Antibody substitutions against ribonuclease VapC

The target is bacterial ribonuclease VapC: MTAFVLDASVTAAWLLPDEASEHTRRLYALIRRDEVDPQAPNLWQWECANIIANGVRRGRIPTSSVEGLWSVLEAVRHRVELHELAPAQHKASLAVALDAGLSAYDAGYMWLARSLNLPLLTFDRRLSEAAPACGVRLLDIASL

The starting antibody Fv, with heavy (HC) and light (LC) chains each numbered sequentially: VH: QVQLQESGPGLVKPSETLSLTCTVSGFNVDLYSWHWVRQAPGKGLEWLGVIWQFNLTAYNTPFTSRLTISVDTSKNQFSLKLSSVTAADTAVYYCARSEKRYFSHWGQGTLVTVSS VL: EIVLTQSPDFQSVTPKEKVTITCRASQSVDSYLHWYQQKPDQSPKLLIKHASTLVSGIPSRFSGSGSGTDFTLTINSLEAEDAATYYCQQGRQAETTFGQGTKLEIK

Co-folded model of the target and the binder:
């Protein structure tokens, strides 16, 4: 059972109409079957909601599809282990953001991956480019 | 190569349901977005609707009460049902695949005539 | 809903002339405006994507320009085979729409 930190950029492929791939569809199924062990900061839930909200605002997602997309997210949400960071851990993640030139939100994923000694799964170029210097391995979605 | 082929009856009686199937070959129907577009004789292109992953759909507003688009992943097909048809629904019906918000692939089209 | 209005509806043209077709959107579509060619009894064929990107395999005499609400398809040095109907399409919204079409005929 592969464990990894799941970035919201990957879950966007389930929520946006033109982002699907064989690998992201397979990942969704693996998570739903409890065959992989995804980890994320609690922020991940907010980012998923924001993907839907922005999709509607920009006309990519019809308003009539919002309930269905929420159901897609809810079918896997309980299988993603969510981490709430204490104030000291938030400060440590700020140091990652400053050192790696990342937003505080992206740094939270990087910090969690390093703290758990787990690879990071992301489609975000800034995260993937920064990960080696932060001592964080990247997971290739095709390996799943 | 991705190929799309429409199939179904060429003649439908008024008030009945028009039913068409698009068979997709060379690619998985669970991926991308799949559309129906029609063209009445001598007229322009009219978008009808789209289906994408998780059976999510969007329909052109005038058709929301009559149109259903569905997918059968086991046969790699997606389908159109348009209920309560009239002569105004006579058209060539195309299935199409979109990627990055444009139509990259089109079926050859099938003429459906609504007549007694 | 975003309405696309093409101009002209019809144009009779001489081979080797430059042809310009316009598409005006009722609201901004950014660069999500695409152009198709349709010959009689054929399916539409994508020519230009994202306002100005020429699709692989399409002759370089075709070009597109514009952003926001005003877009242009240009055919430099028209060939006889370019006689067809041309459509613009916006992909800015999930409810995509087409222009009414512009028919080109060869004199």
């Amino acid at each position: 059972m592969t464990a990894f930190v799941l970035d919201a950029s990957v879950t966007a492929a389930w929520l946006l109409p033109d982002e699907a791939s064989e690998h992201t569809r397979r990942l969704y199924a693996l998570i739903r079957r409890d065959e992989v062990d995804p980890q994320a900061p609690n922020l991940w839930q907010w980012e998923c909601a924001n993907i839907i909200a922005n999709g509607v605002r920009r006309g990519r997602i019809p308003t009539s599809s919002v309930e269905g997309l929420w159901s897609v997210l809810e079918a896997v949400r309980h299988r993603v282990e969510l981490h709430e960071l204490a104030p000291a851990q938030h400060k440590a993640s700020l140091a990652v953001a400053l050192d790696a030139g990342l937003s505080a939100y992206d740094a939270g994923y990087m910090w969690l991956a390093r703290s758990l000694n787990l690879p990071l799964l992301t489609f975000d170029r800034r995260l993937s480019e920064a990960a080696p210097a932060c001592g964080v391995r990247l997971l290739d979605i095709a390996s799943l | 190569q991705v190929q799309l082929q429409e199939s179904g009856p060429g003649l439908v009686k008024p008030s009945e349901t028009l039913s068409l199937t698009c068979t997709v070959s060379g690619f998985n129907v669970d991926l991308y977005s799949w559309h129906w577009v029609r063209q009445a004789p001598g007229k322009g292109l009219e978008w009808l609707g789209v289906i994408w992953q998780f059976n999510l759909t969007a329909y052109n507003t005038p058709f929301t009460s009559r149109l259903t688009i569905s997918v059968d992943t086991s046969k790699n097909q997606f389908s159109l049902k348009l209920s309560s048809v009239t002569a105004a629904d006579t058209a060539v019906y195309y299935c199409a695949r979109s990627e990055k918000r444009y139509f990259s692939h089109w079926g050859q089209g099938t003429l459906v005539t609504v007549s007694s | 809903e975003i309405v696309l209005t093409q101009s002209p509806d019809f144009q009779s043209v001489t081979p080797k002339e430059k042809v310009t077709i316009t598409c005006r959107a009722s609201q901004s579509v950014d660069s999500y405006l695409h152009w198709y060619q349709q010959k009689p009894d054929q399916s539409p064929k994508l020519l230009i994507k994202h306002a100005s990107t020429l699709v692989s395999g399409i002759p370089s005499r075709f070009s597109g320009s514009g952003s926001g609400t005003d877009f242009t398809l240009t055919i430099n040095s028209l060939e006889a085979e370019d006689a067809a109907t041309y459509y613009c399409q916006q992909g800015r919204q999930a409810e995509t729409t087409f222009g009414q079409g512009t028919k080109l005929e060869i004199k």

All structures and outcomes here come from computation rather than experiment.

The first trial combines LC D30E with LC Q93D and is predicted to be advantageous. LC D30 has no consistent contact, whereas the glutamate forms a salt bridge with target R58, probably because its extra methylene brings the charge within reach. LC D93 also sits more closely against target G59 than the glutamine does. Either change could be responsible, and both enter the running best.

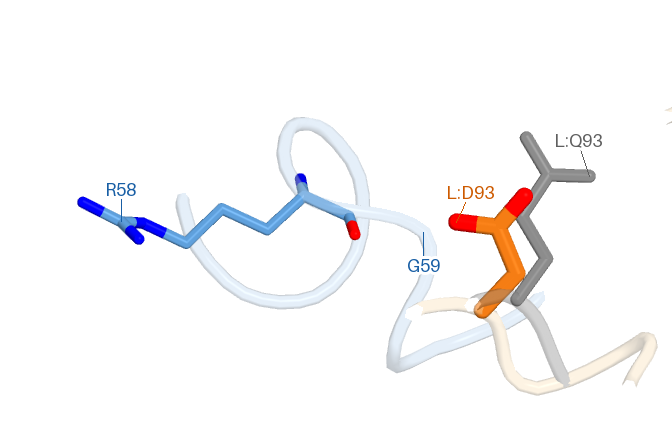
LC Q93D beside target R58 and G59, with the old side chain gray, the new one orange and target residues blue. These views use one predicted model apiece and draw its polar contacts as dashes; the text counts only contacts that most of the models share.

HC S33T with LC A94G ranks far lower. In the running best, HC S33 hydrogen bonds to the backbone of target D18, while LC A94 makes a backbone hydrogen bond with target G59 and rests on R60 and P62. The variant cannot be placed reliably, so its contacts are unknown. Threonine's methyl may crowd the site, or glycine may loosen the light chain loop.

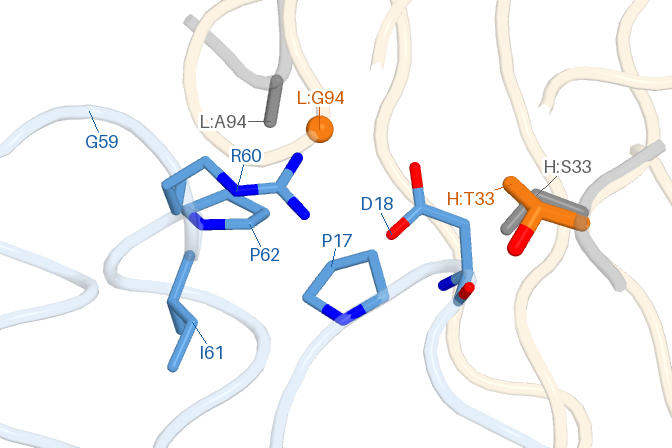
LC A94G and HC S33T, overlaid on the earlier pose, with target P17, D18 and G59 through P62.

LC D93S alone is expected to hurt. Both side chains lie against target G59, so the contacts do not explain the difference. The aspartate's charge plausibly suits a stretch bearing target R58 and R60, and it stays.

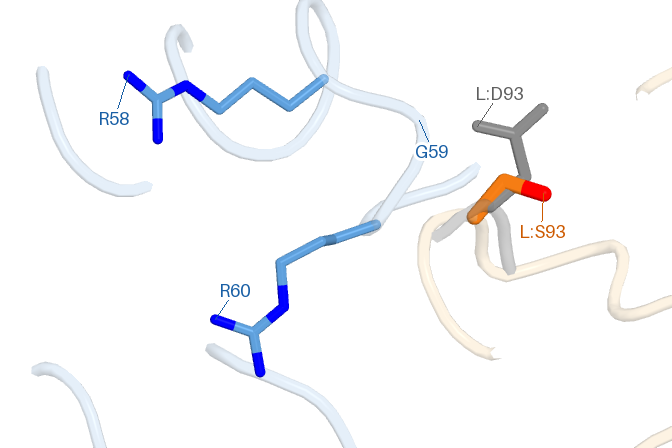
LC D93S with target R58, G59 and R60.

Pairing HC S33K with LC A94N is predicted to be very damaging. No dependable binding geometry emerges to show what becomes of the hydrogen bonds to target D18 and G59. Both original residues are small and close to the target backbone, so lysine or asparagine may not fit.

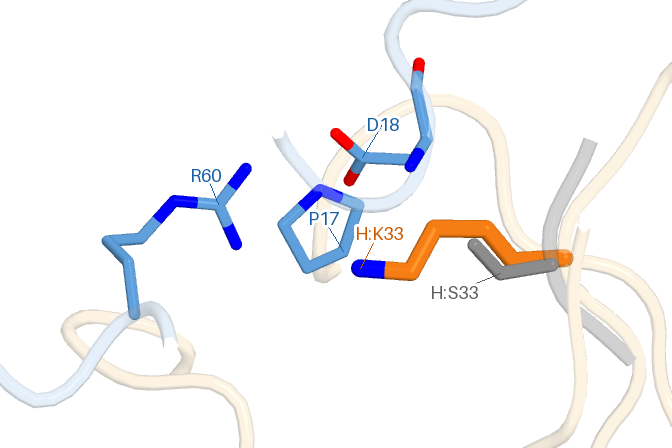
HC S33K, overlaid on the earlier pose, with target P17, D18 and R60.

HC K100D is predicted to boost binding greatly and joins the running best. This CDR-H3 residue only grazes target D18 before and after, so direct contacts do not account for the gain. Removing a positive charge may ease the approach to an arginine-rich surface, or aspartate may favor a better loop shape.

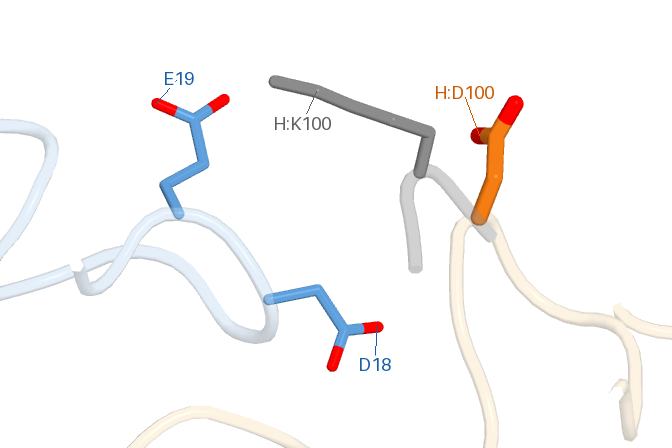
HC K100D near target D18 and E19.

The next trial, HC L31F with LC R92N, ranks much lower. HC L31 in CDR-H1 lies across target A20, S21 and E22, and phenylalanine trades A20 for R25. In CDR-L3, LC R92 hydrogen bonds to the backbone of target R57 and R58, whereas the shorter asparagine merely brushes R58 and G59. Losing those bonds is a plausible cause, though it is not isolated.

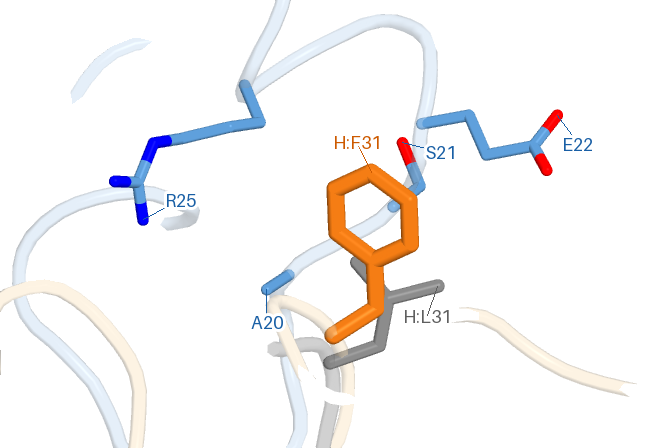
HC L31F with target A20, S21, E22 and R25.

HC L31D, also paired with LC R92N, is expected to hurt badly. The aspartate gains a salt bridge with target R25 and a hydrogen bond to the backbone of E22, but HC Q53 and HC F54 lose their packing against that arginine. LC N92 again lacks the backbone bonds, making it the shared suspect in these two trials. A new salt bridge need not pay for what is lost elsewhere.

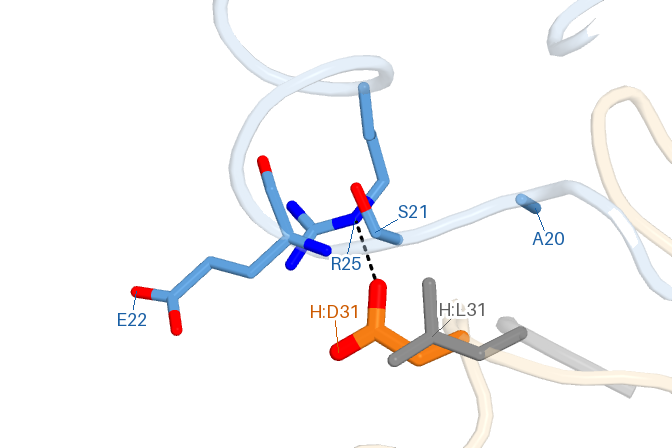
HC L31D with target A20, S21, E22 and R25.

Together, HC L31W and HC W52Y are predicted to diminish binding sharply. HC W31 leaves target A20 and S21 and lies on E22 and R25. In CDR-H2, HC Y52 keeps target P17 and hydrogen bonds to S65, but loses P62, perhaps because its ring covers less surface. Hydrogen bonds from HC S33 to target D18 and from HC T57 to target S65 also disappear.

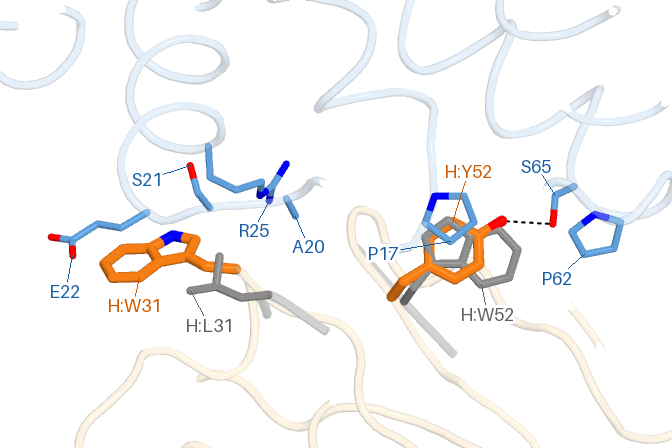
HC L31W and HC W52Y with target P17, A20, S21, E22, R25, P62 and S65.

HC Q53T with LC E95L ranks higher, and both are carried forward. Threonine keeps glutamine's hydrogen bond to the backbone of target W14 but gives up the one to A13 and the packing on W14 and R25. Neighboring HC W52 now reaches target L16 and I61 and hydrogen bonds to S65, although HC S33 and HC T57 lose their hydrogen bonds. The shorter residue may let the tryptophan settle closer. LC position 95 has no persistent contact either way, but an indirect contribution is possible.

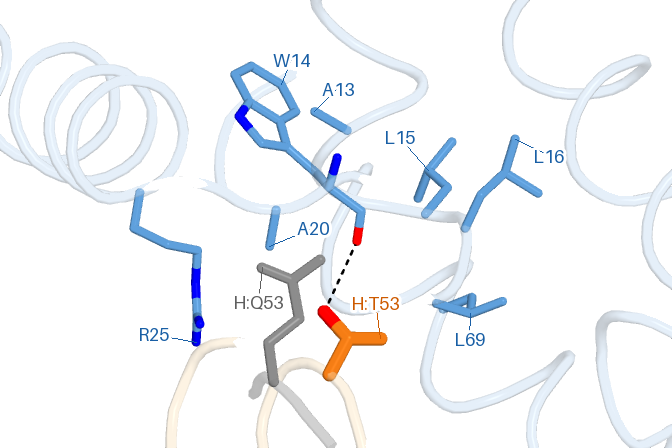
HC Q53T with target A13 through L16, A20, R25 and L69.

HC D100E plus LC D93P is predicted to be highly damaging. Beforehand, HC D100 hydrogen bonds through its backbone to target D18, and LC D93 lightly touches target G59. Afterward, the placement is too uncertain to read. Proline may distort CDR-L3, or the longer acid may unsettle CDR-H3.

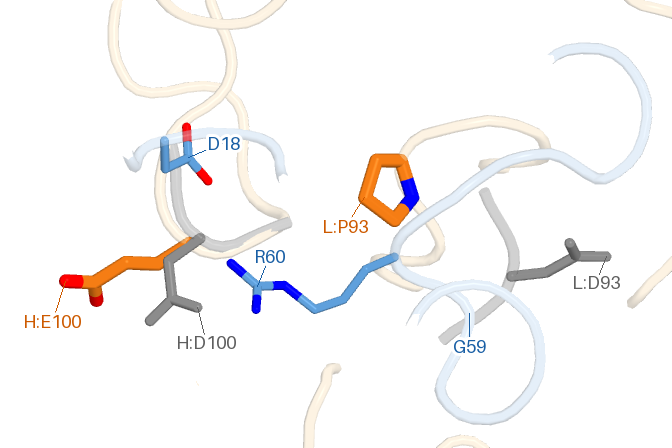
LC D93P and HC D100E, overlaid on the earlier pose, with target D18, G59 and R60.

Combining HC R101S with LC R92H is expected to hurt considerably. Serine removes a positive charge near target R60, but also HC R101's hydrogen bond to the backbone of target R58. LC H92 still lies against target R58 and bonds to it through its own backbone, but the bond to R57 is gone. The long arginines seem worth more as hydrogen bond donors than they cost in repulsion.

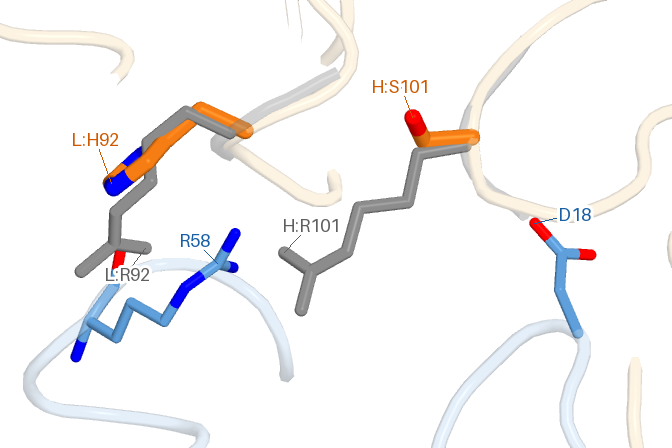
LC R92H and HC R101S with target D18 and R58, the earlier binder overlaid on the new pose.

HC S33I with HC F54M ranks far below the running best. Isoleucine presses on target P17, which serine only skims, and methionine meets the same target residues as phenylalanine: W14, R25, Y28 and V72. Hydrogen bonds from HC N28 to target E22 and from HC W52 to target S65 are lost. A flexible chain may fill this aromatic pocket less well than a ring, or isoleucine may displace the loops.

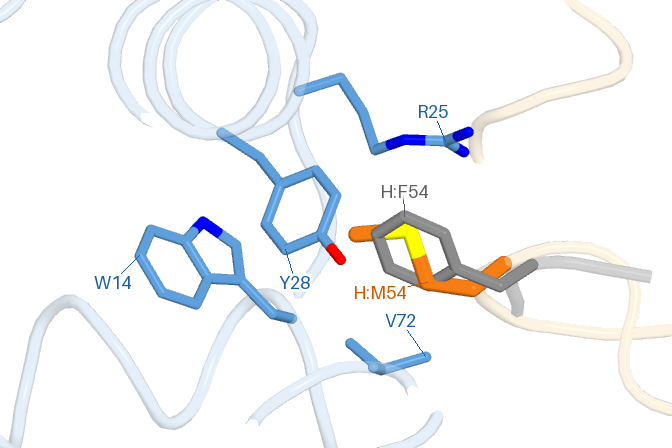
HC F54M among target W14, R25, Y28 and V72.

HC S33G with HC T57I is predicted to diminish binding severely. The original contacts are faint, HC S33 with target P17 and HC T57 with target S64 and S65, and the variant yields no trustworthy complex. The contacts offer no explanation, though altered loop conformation is one possibility.

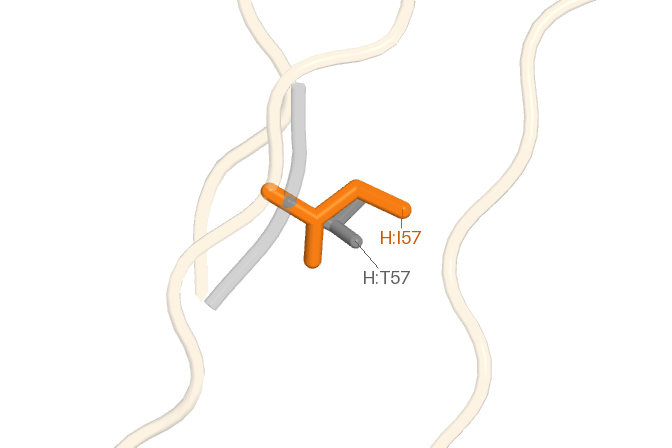
HC T57I, with no target residue close enough to draw.

The single substitution HC A58P ranks much lower. Proline touches target P62 just as alanine does, yet HC W52 loses target L16 and I61 and its hydrogen bond to S65. Proline's constrained backbone probably shifts CDR-H2 and unseats the tryptophan.

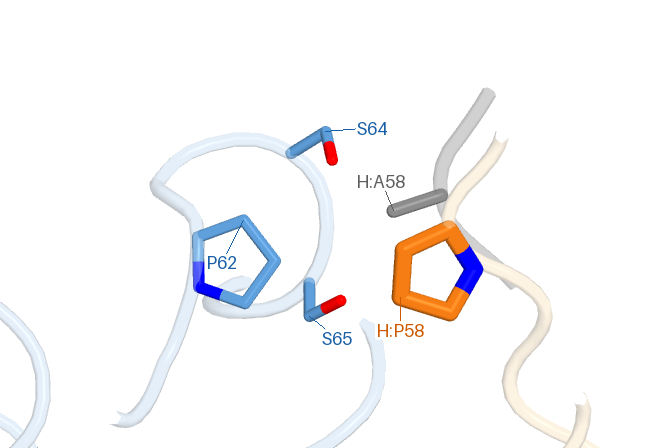
HC A58P with target P62, S64 and S65.

HC W34L is expected to help and is kept. Neither residue at this CDR-H1 position makes lasting contact with the target, but HC W52 gains packing against target L15. The effect is presumably indirect, with the smaller side chain letting nearby loops adjust.

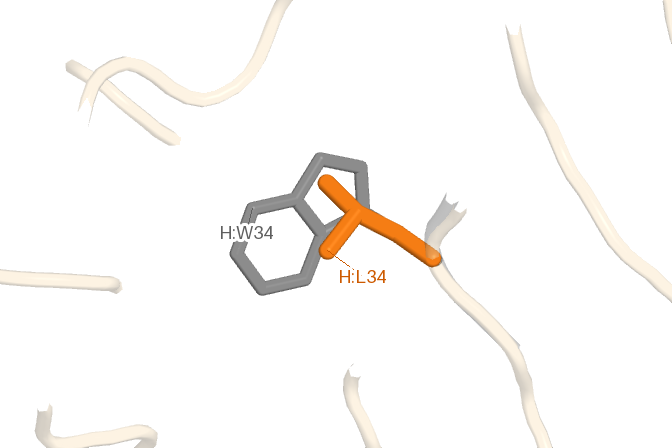
HC W34L, with no target residue close enough to draw.

The best design overall carries HC W34L, Q53T and K100D with LC D30E, Q93D and E95L. It ranks far higher than the start, and its interface is predicted with confidence.

Its sequence is: VH: QVQLQESGPGLVKPSETLSLTCTVSGFNVDLYSLHWVRQAPGKGLEWLGVIWTFNLTAYNTPFTSRLTISVDTSKNQFSLKLSSVTAADTAVYYCARSEDRYFSHWGQGTLVTVSS VL: EIVLTQSPDFQSVTPKEKVTITCRASQSVESYLHWYQQKPDQSPKLLIKHASTLVSGIPSRFSGSGSGTDFTLTINSLEAEDAATYYCQQGRDALTTFGQGTKLEIK

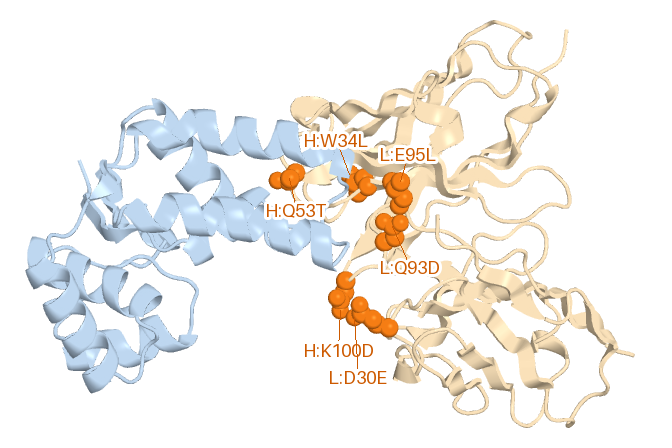
The whole final complex, with the target pale blue, the binder pale orange and side chains that differ from the start as orange spheres.

Against this target, the predictions favor an aromatic, hydrophobic center in CDR-H2. HC W52 spans target L15 through P17, I61, P62, S65 and L69, while HC F54 sits among target W14, R25, Y28 and V72. Around them, HC L56 covers target G68 and L69, a compact polar HC T53 bonds to target W14 and R25, and a small HC A58 meets target P62. In CDR-H1, HC L31 supplies aliphatic packing on target A20 through E22, and HC N28 and HC D30 add hydrogen bonds.

Along target R57 through G59, the predictions favor hydrogen bonds to the backbone, made by long arginines at LC 92 and HC 101 and by the main chain of a small LC A94. Aspartate is preferred to lysine at HC 100 and to serine at LC 93, and leucine to tryptophan at HC 34, so positions with little or no contact matter too.

The clearest thing to avoid is proline at HC 58. Replacing HC L31, HC S33, LC A94, either CDR-H2 aromatic or either of those arginines also looks unfavorable, although that evidence comes only from paired substitutions.